The starting design is an antibody Fv set against HicB, a bacterial protein annotated as a pilus assembly protein, of which this sequence may be a single domain.

Target: MNSKHQKTLQAVFAKPISATIEWRRIELLLIGIGCQCVEGEGSRVSFLMNCHRLDLHRPHPGKEAKRYQVKDVQSFLVLIGVKP

Starting design: VH: QVQLQESGPGLVKPSETLSLTCTVSGGSISDFFSNWGWIRQPPGKGLEWIGSIYFIGNPRYNPSLKSRVTISVDTSKNQFSLKMNSMTAADTAVYYCARRELVEVSETRDSFSWIFAYWGQGTLVTVSS VL: QSALTQPPSVSGAPGQRVAISCTGSSADTGVANYVHWYQQLPRTAPKLLIYGNSNRPSGVPDRFSGSQSGTSASLVITGLQPEDEADYFCQSGGTRSNYSVFGTGTKVTVL

In silico complex, binder last:
């Protein structure tokens, strides 16, 4: 499990921004780091850490996160103090 | 391999505060993917989860104990700690520290769960006047 | 009572089958809340035996198996061995809650 999370973390910080990261791996990374996952309406999902909030939509029909979502995840991780 | 060792007093007087420390070796407490927990077991009885903490914040506590428990991390010493206020004879137990891990249990969306992967040897704490 | 109930004890002769139930007091112990099992040999810390209802970690003999249905989970030991005499605990906890709940524990005695 830890090696999968580490690979996902490295992939989120890859340059150029990846389009091939499976959404499920991002969800697990954020939960595993300690974010609270809150379900919203439809495909909405939010991740909470301390005073910070990341709002996303689960991808459909694909299983991979879009580049802009990966960038938002990267920015959120930096904001909460997580580094690759 | 990660190894955990509890340390602290074996005897605590009623109404006083228990303070225990878990020293982590063979790995770093600053691992973003780890969760550090405390569990206790009264003599001859079952296991009770006390609480846990992520390296980067947000401890979680058993609701029945929350009002008197604090768990914290000291990264400079590679340790995490338990403080439990207002000890009584009912708190006499073996106290374990543990590393929790989030494991994949199936391929579906709700397919992950927390396990207690590594345990310390335990330390007996007796509450007696 | 804790949220997960186990029989206090079960027993069997060497070679026999024993089963240990783990039941929750709420629907939240069902499919979304996977059950894990720990073996605690005398005077030792618990050790993970089964995770995610039925998965065996490396090194756990295949005579240990687990299953889940509804709000109940079961640990089965076939071909019971003298070294299986121990306490067994179930544990549940969902991904989102981060809370952990242990079962009341079952002593397995090998006759």
């Amino acid at each position: 499990m830890n090696s999968k999370h580490q690979k996902t973390l490295q992939a989120v910080f890859a340059k150029p921004i990846s389009a091939t990261i499976e959404w499920r791996r991002i969800e697990l990374l954020l939960i595993g780091i300690g974010c609270q996952c809150v379900e919203g309406e439809g495909s909405r999902v939010s991740f909470l850490m301390n005073c910070h909030r990341l709002d996303l939509h689960r991808p459909h029909p694909g299983k991979e996160a879009k580049r802009y979502q990966v960038k938002d995840v990267q920015s959120f991780l930096v904001l909460i103090g997580v580094k690759p | 391999q990660v190894q955990l060792q509890e340390s602290g007093p074996g005897l605590v007087k009623p109404s006083e505060t228990l303070s225990l420390t878990c020293t982590v070796s063979g790995g770093s407490i600053s691992d973003f993917f780890s969760n550090w927990g405390w569990i206790r077991q009264p003599p001859g009885k079952g296991l009770e989860w006390i609480g846990s903490i992520y390296f980067i914040g947000n401890p979680r506590y058993n609701p029945s104990l929350k009002s008197r428990v604090t768990i914290s991390v000291d990264t400079s010493k590679n340790q995490f700690s338990l403080k439990m206020n207002s000890m009584t004879a009912a708190d006499t137990a073996v106290y374990y520290c543990a590393r929790r891990e989030l494991v994949e249990v199936s391929e579906t969306r709700d397919s992950f769960s927390w396990i207690f992967a590594y345990w310390g040897q335990g330390t007996l704490v007796t509450v007696s006047s | 009572q804790s949220a997960l109930t186990q029989p206090p004890s079960v027993s069997g002769a060497p070679g026999q089958r024993v089963a240990i139930s783990c039941t929750g007091s709420s629907a939240d112990t069902g499919v979304a809340n996977y059950v894990h099992w720990y073996q605690q040999l005398p005077r030792t810390a618990p050790k993970l035996l089964i995770y995610g209802n039925s998965n065996r970690p490396s090194g756990v003999p295949d005579r240990f198996s687990g299953s889940q249905s509804g709000t109940s989970a079961s640990l089965v030991i076939t071909g019971l061995q003298p070294e299986d005499e121990a306490d067994y605990f179930c544990q549940s906890g969902g991904t989102r809650s981060n809370y952990s709940v242990f079962g009341t524990g079952t002593k397995v005695t090998v006759l």

Structures and outcomes here are computed rather than measured, with each swap's effect inferred from a prediction of the complex. H: and L: mark the antibody's heavy and light chains, unprefixed residues belong to the target, and numbering runs sequentially along each chain.

The heavy chain makes most of the contact. H:Phe33 nestles against His5, Gln6, Leu9, Leu29 and Ile33, the CDR-H2 loop covers Gly34 and Met49, and glutamates in CDR-H3 pair with Lys4, Arg24 and Arg25. Each trial modifies the incumbent, the best design so far.

## Trial 1: A charge reversal

H:R109D makes a CDR-H3 position acidic where its arginine lies near the similarly charged Arg58. The swap is predicted to be deleterious. Relieving repulsion looks attractive, but the variant cannot be placed reliably on the target, so the cause is unclear.

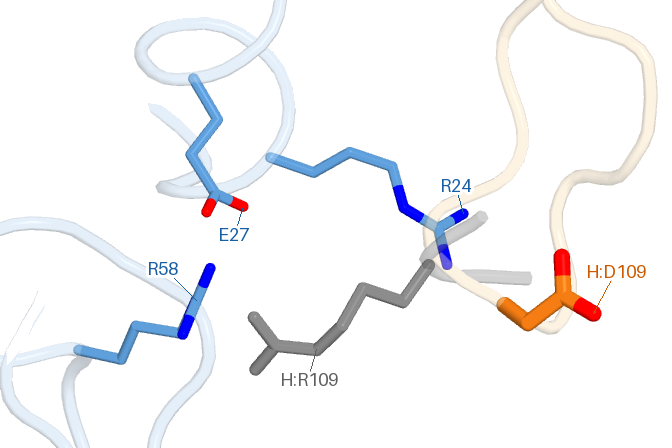
H:R109D overlaid on the earlier pose near Arg24, Glu27 and Arg58, with the old side chain gray, the new one orange and target residues blue. In every panel, a dashed line is a polar contact in that particular model; some don't hold up in repeat predictions, and the text doesn't count them.

## Trial 2: Across two heavy-chain loops

H:D31E, H:Y54L and H:I56R come together. H:Asp31 has no stable partner, H:Tyr54 rests on Ile33 and Gly34, and H:Ile56 meets Met49. The variant scores below the incumbent. Its pose is uncertain, though losing a ring and putting a charge beside methionine could both disturb nonpolar packing.

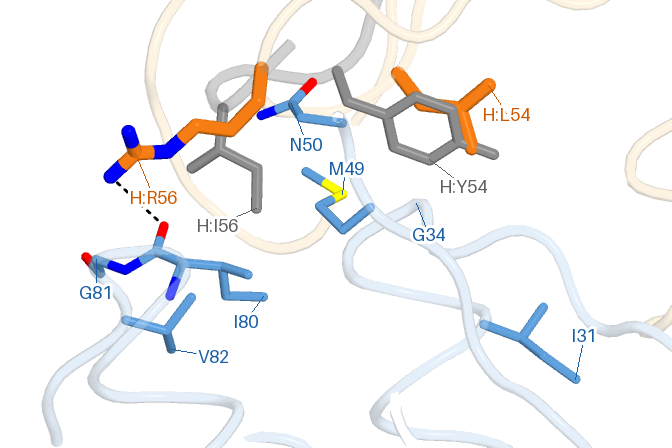
H:I56R and H:Y54L, with Gly34, Met49, Asn50 and Val82.

## Trial 3: Two charges and a ring

H:D31N and H:R109M neutralize the unpartnered aspartate and the arginine near Arg58, while H:F32V shrinks the side chain lying against Val82. The combination is predicted to be deleterious. No dependable pose emerges, leaving lost packing at Val82 as just one possibility.

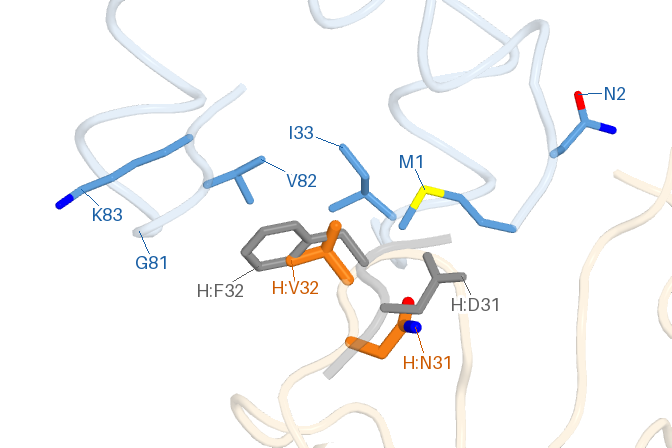
H:F32V and H:D31N, with Met1, Ile33 and Val82.

## Trial 4: The aromatics at Ile33

H:F33Y adds a hydroxyl to the ring among Leu9, Leu29 and Ile33. H:Y54R replaces the ring over Ile33 and Gly34, and H:R99L changes a residue with no lasting target contact. This scores below the incumbent. Polar groups may suit this greasy patch poorly, but the modelled pose is too uncertain to tell.

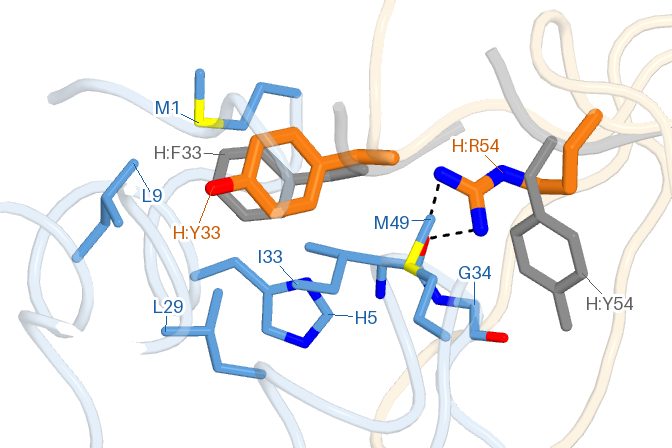
H:F33Y and H:Y54R, with Leu9, Leu29, Ile33 and Gly34.

## Trial 5: A larger residue in CDR-H2

H:N58F replaces an asparagine that grazes Gly34, Met49 and Asn50. The predicted effect is neutral, so the starting design stays. The ring lies against Asn50, H:Leu102 reaches Leu28 and Ile31, and the H:Ser106 backbone hydrogen-bonds to Arg24. Extra contacts evidently need not improve a design.

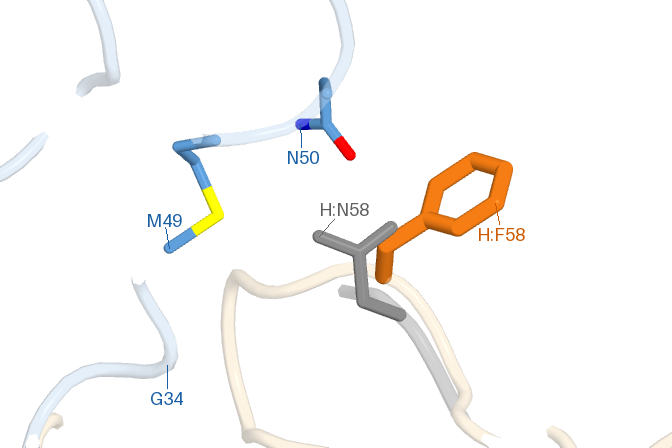
H:N58F, with Gly34, Met49 and Asn50.

## Trial 6: An acid in CDR-H3

H:S111E puts a charge where serine has no consistent partner. It scores below the incumbent. Although the target is basic around Arg24, the variant has no trustworthy pose, and contacts offer no explanation.

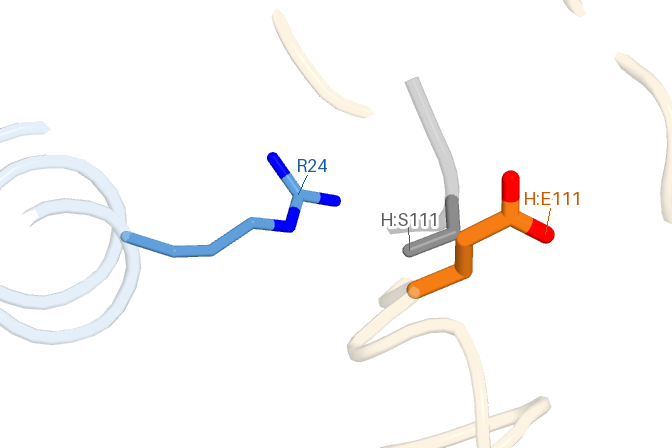
H:S111E, with Arg24.

## Trial 7: Moving a branch

H:I56L reshapes the side chain on Met49, and H:A117D alters a residue that does not engage the target. The pair is predicted to be beneficial, and both are carried forward.

H:Leu56 makes a backbone hydrogen bond to Asn50, H:Tyr54 now reaches Met49, and H:Leu102 settles on Ile31 and Gly32. H:Asp117 finds no partner. Leucine's branching may let the loop seat better, but neither swap is tested alone.

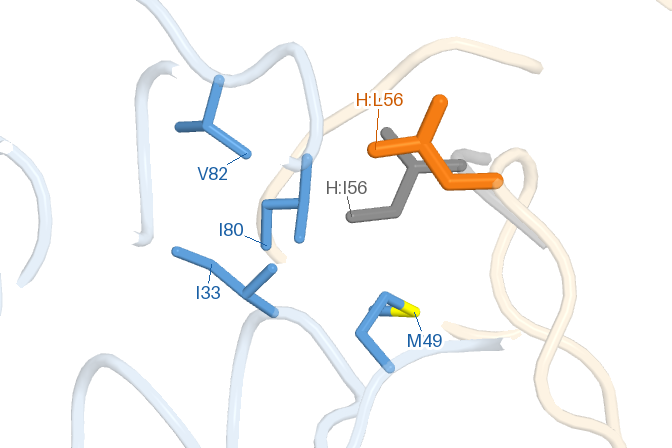
H:I56L, with Ile33, Met49, Ile80 and Val82.

## Trial 8: A glycine and two charges

H:G57F enlarges a glycine that skims Met49 and Asn50, and H:E104Q neutralizes the partner of Lys4. L:R96Y replaces an arginine that pairs with Glu27 and Glu39, touches Ile31 and sits near Arg58.

The result scores far below the incumbent, with no reliable pose. Lost salt bridges are a plausible cause, as is crowding where the glycine was.

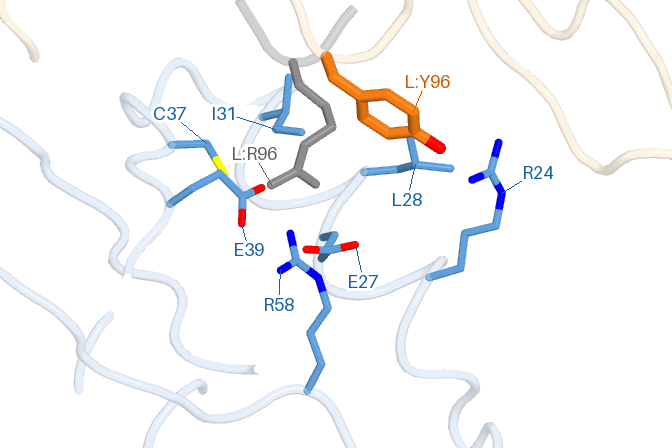
L:R96Y overlaid on the earlier pose, with Glu27, Ile31, Glu39 and Arg58.

## Trial 9: Two tyrosines and an asparagine

H:Y54F removes the hydroxyl from the ring on Ile33, Gly34 and Met49. L:N98G and L:Y99L change CDR-L3 residues without persistent target contacts. The predicted benefit is large, and all three join the incumbent.

H:Phe54 keeps Ile33 and Gly34, while H:Leu56 takes over Met49. H:Arg60 hydrogen-bonds to the Cys35 backbone, and H:Phe112 gains Lys4. A less polar ring may fit better, or the light-chain swaps may reshape the loops indirectly.

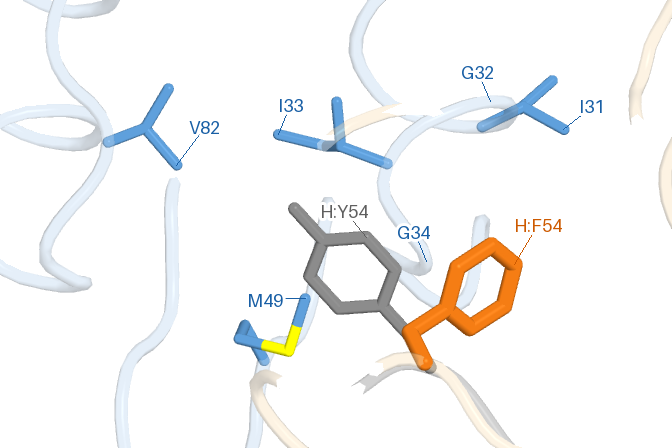
H:Y54F, with Ile33, Gly34 and Met49.

## Trial 10: More polar rings

H:F54Y restores the hydroxyl over Ile33 and Gly34, and H:F112H replaces the ring against Lys4, His5 and Leu28. Together they are predicted to be strongly deleterious.

The tyrosine adds Gly32 and a hydrogen bond to the Ile33 backbone, but the histidine retains only Leu28. Lost packing there may outweigh the new bond, though the tyrosine could share the blame.

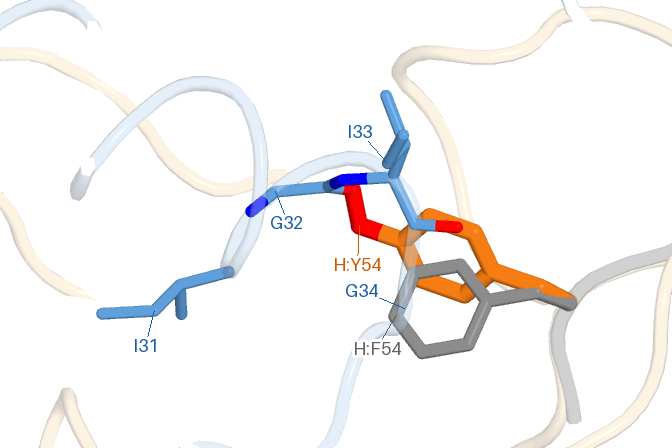
H:F54Y, with Ile31, Gly32, Ile33 and Gly34.

## Trial 11: Valine to threonine

H:V103T trades a methyl for a hydroxyl on a residue that brushes Asn2. It scores above the incumbent and is kept. Threonine has no steady target partner, so contacts do not explain the gain. It may simply suit a position facing water.

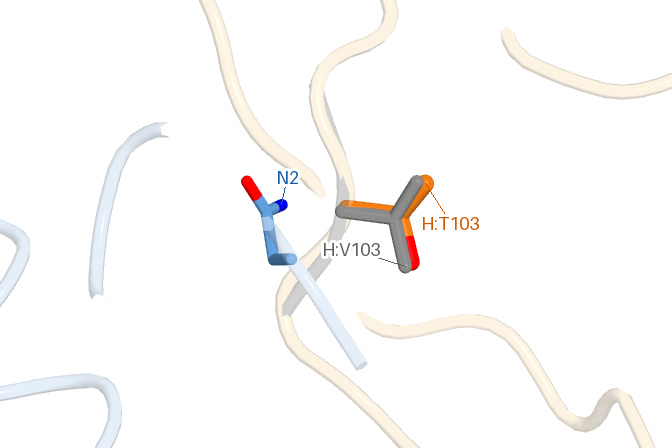
H:V103T, with Asn2.

## Trial 12: Bulk around Leu28

H:F112W enlarges the ring on Lys4, His5 and Leu28, while L:T95L replaces a threonine that now only grazes Leu28 and Ile31. The pair is predicted to be neutral and is not kept. Both new residues inherit the old contacts, so the bulk seems to add little. Elsewhere, H:Phe33 loses Leu9 and H:Leu102 loses its backbone hydrogen bond to His5.

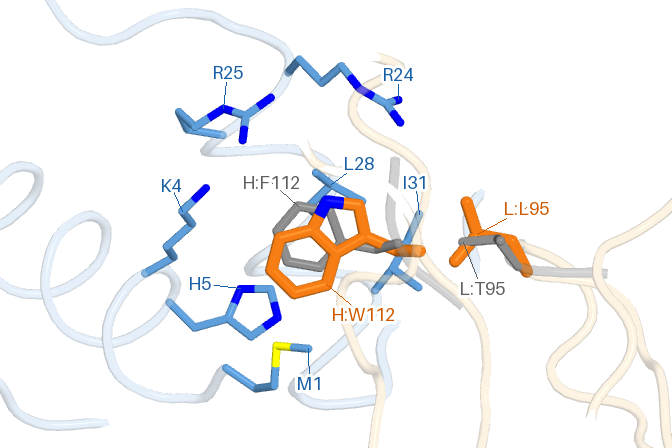
H:F112W and L:T95L, with Lys4, His5, Leu28 and Ile31.

## Trial 13: The same pair with valine

H:T103V reverts the unpartnered threonine, alongside H:F112W and L:T95L around Leu28. This scores level with the incumbent, which stays. Tryptophan also reaches Asn2, but the previous trial's losses recur and H:Leu102 leaves Ile31. Valine carries no clear cost here, suggesting that threonine's advantage depends on context.

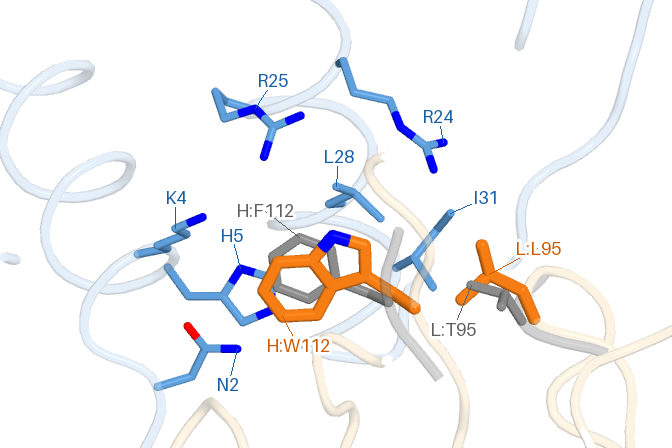
H:F112W and L:T95L, with Asn2, Lys4, Leu28 and Ile31.

## Trial 14: The light-chain leucine alone

L:T95L now comes by itself, at the fringe of Leu28 and Ile31. The prediction is neutral, and threonine remains. Leucine touches both just as lightly, probably burying too little surface to matter.

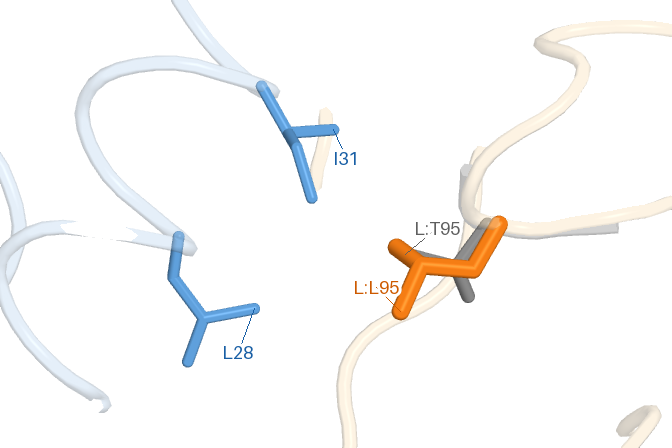
L:T95L, with Leu28 and Ile31.

## Trial 15: Tryptophan and glycine

H:F112W, at the Lys4, His5 and Leu28 patch, is paired with L:A32G, which trims an alanine lacking a stable target contact. They score about even with the incumbent and are dropped. Tryptophan holds the same partners, while H:Phe54 gains Gly32 and H:Phe33 loses Leu9. Those shifts may offset each other.

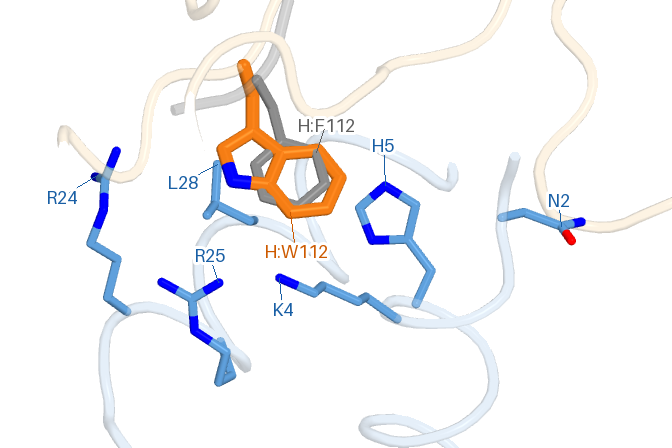
H:F112W, with Lys4, His5 and Leu28.

## What the target wants

The best design comes from trial 11 and scores far above the start, with a confidently predicted interface. It carries H:Y54F, H:I56L, H:V103T, H:A117D, L:N98G and L:Y99L.

Final design: VH: QVQLQESGPGLVKPSETLSLTCTVSGGSISDFFSNWGWIRQPPGKGLEWIGSIFFLGNPRYNPSLKSRVTISVDTSKNQFSLKMNSMTAADTAVYYCARRELTEVSETRDSFSWIFDYWGQGTLVTVSS VL: QSALTQPPSVSGAPGQRVAISCTGSSADTGVANYVHWYQQLPRTAPKLLIYGNSNRPSGVPDRFSGSQSGTSASLVITGLQPEDEADYFCQSGGTRSGLSVFGTGTKVTVL

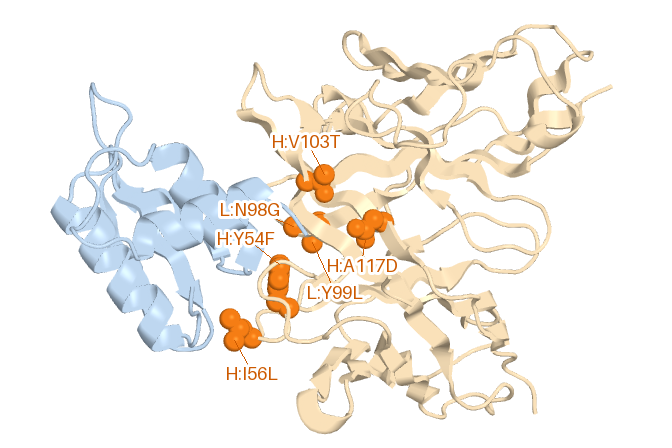
The final complex, with the target pale blue, the binder pale orange and side chains that differ from the start as orange spheres.

The predictions favor a nonpolar core: H:Phe33 among Leu9, Leu29 and Ile33, H:Phe32 on Val82, H:Phe54 over Ile33 and Gly34, and H:Leu56 on Met49. H:Leu102 and H:Trp114 cover Ile31 and Gly32. The patch at Lys4, His5 and Leu28 suits a large hydrophobic ring such as H:Phe112, with tryptophan tolerated but no better.

Around that core they favor complementary charges, with H:Glu104 at Lys4, H:Asp110 at Arg24 and Arg25, and L:Arg96 at Glu39. Polar H:Asn58, H:Arg60 and H:Glu101 hydrogen-bond to the target's backbone.

They disfavor variants that put charge into the CDR-H2 packing positions, shrink the core rings or remove salt bridges, although that evidence comes from combined swaps. Acids in place of H:Arg109 or H:Ser111 are each predicted to hurt, so a nearby positive charge on the target is not reason enough to add a negative one.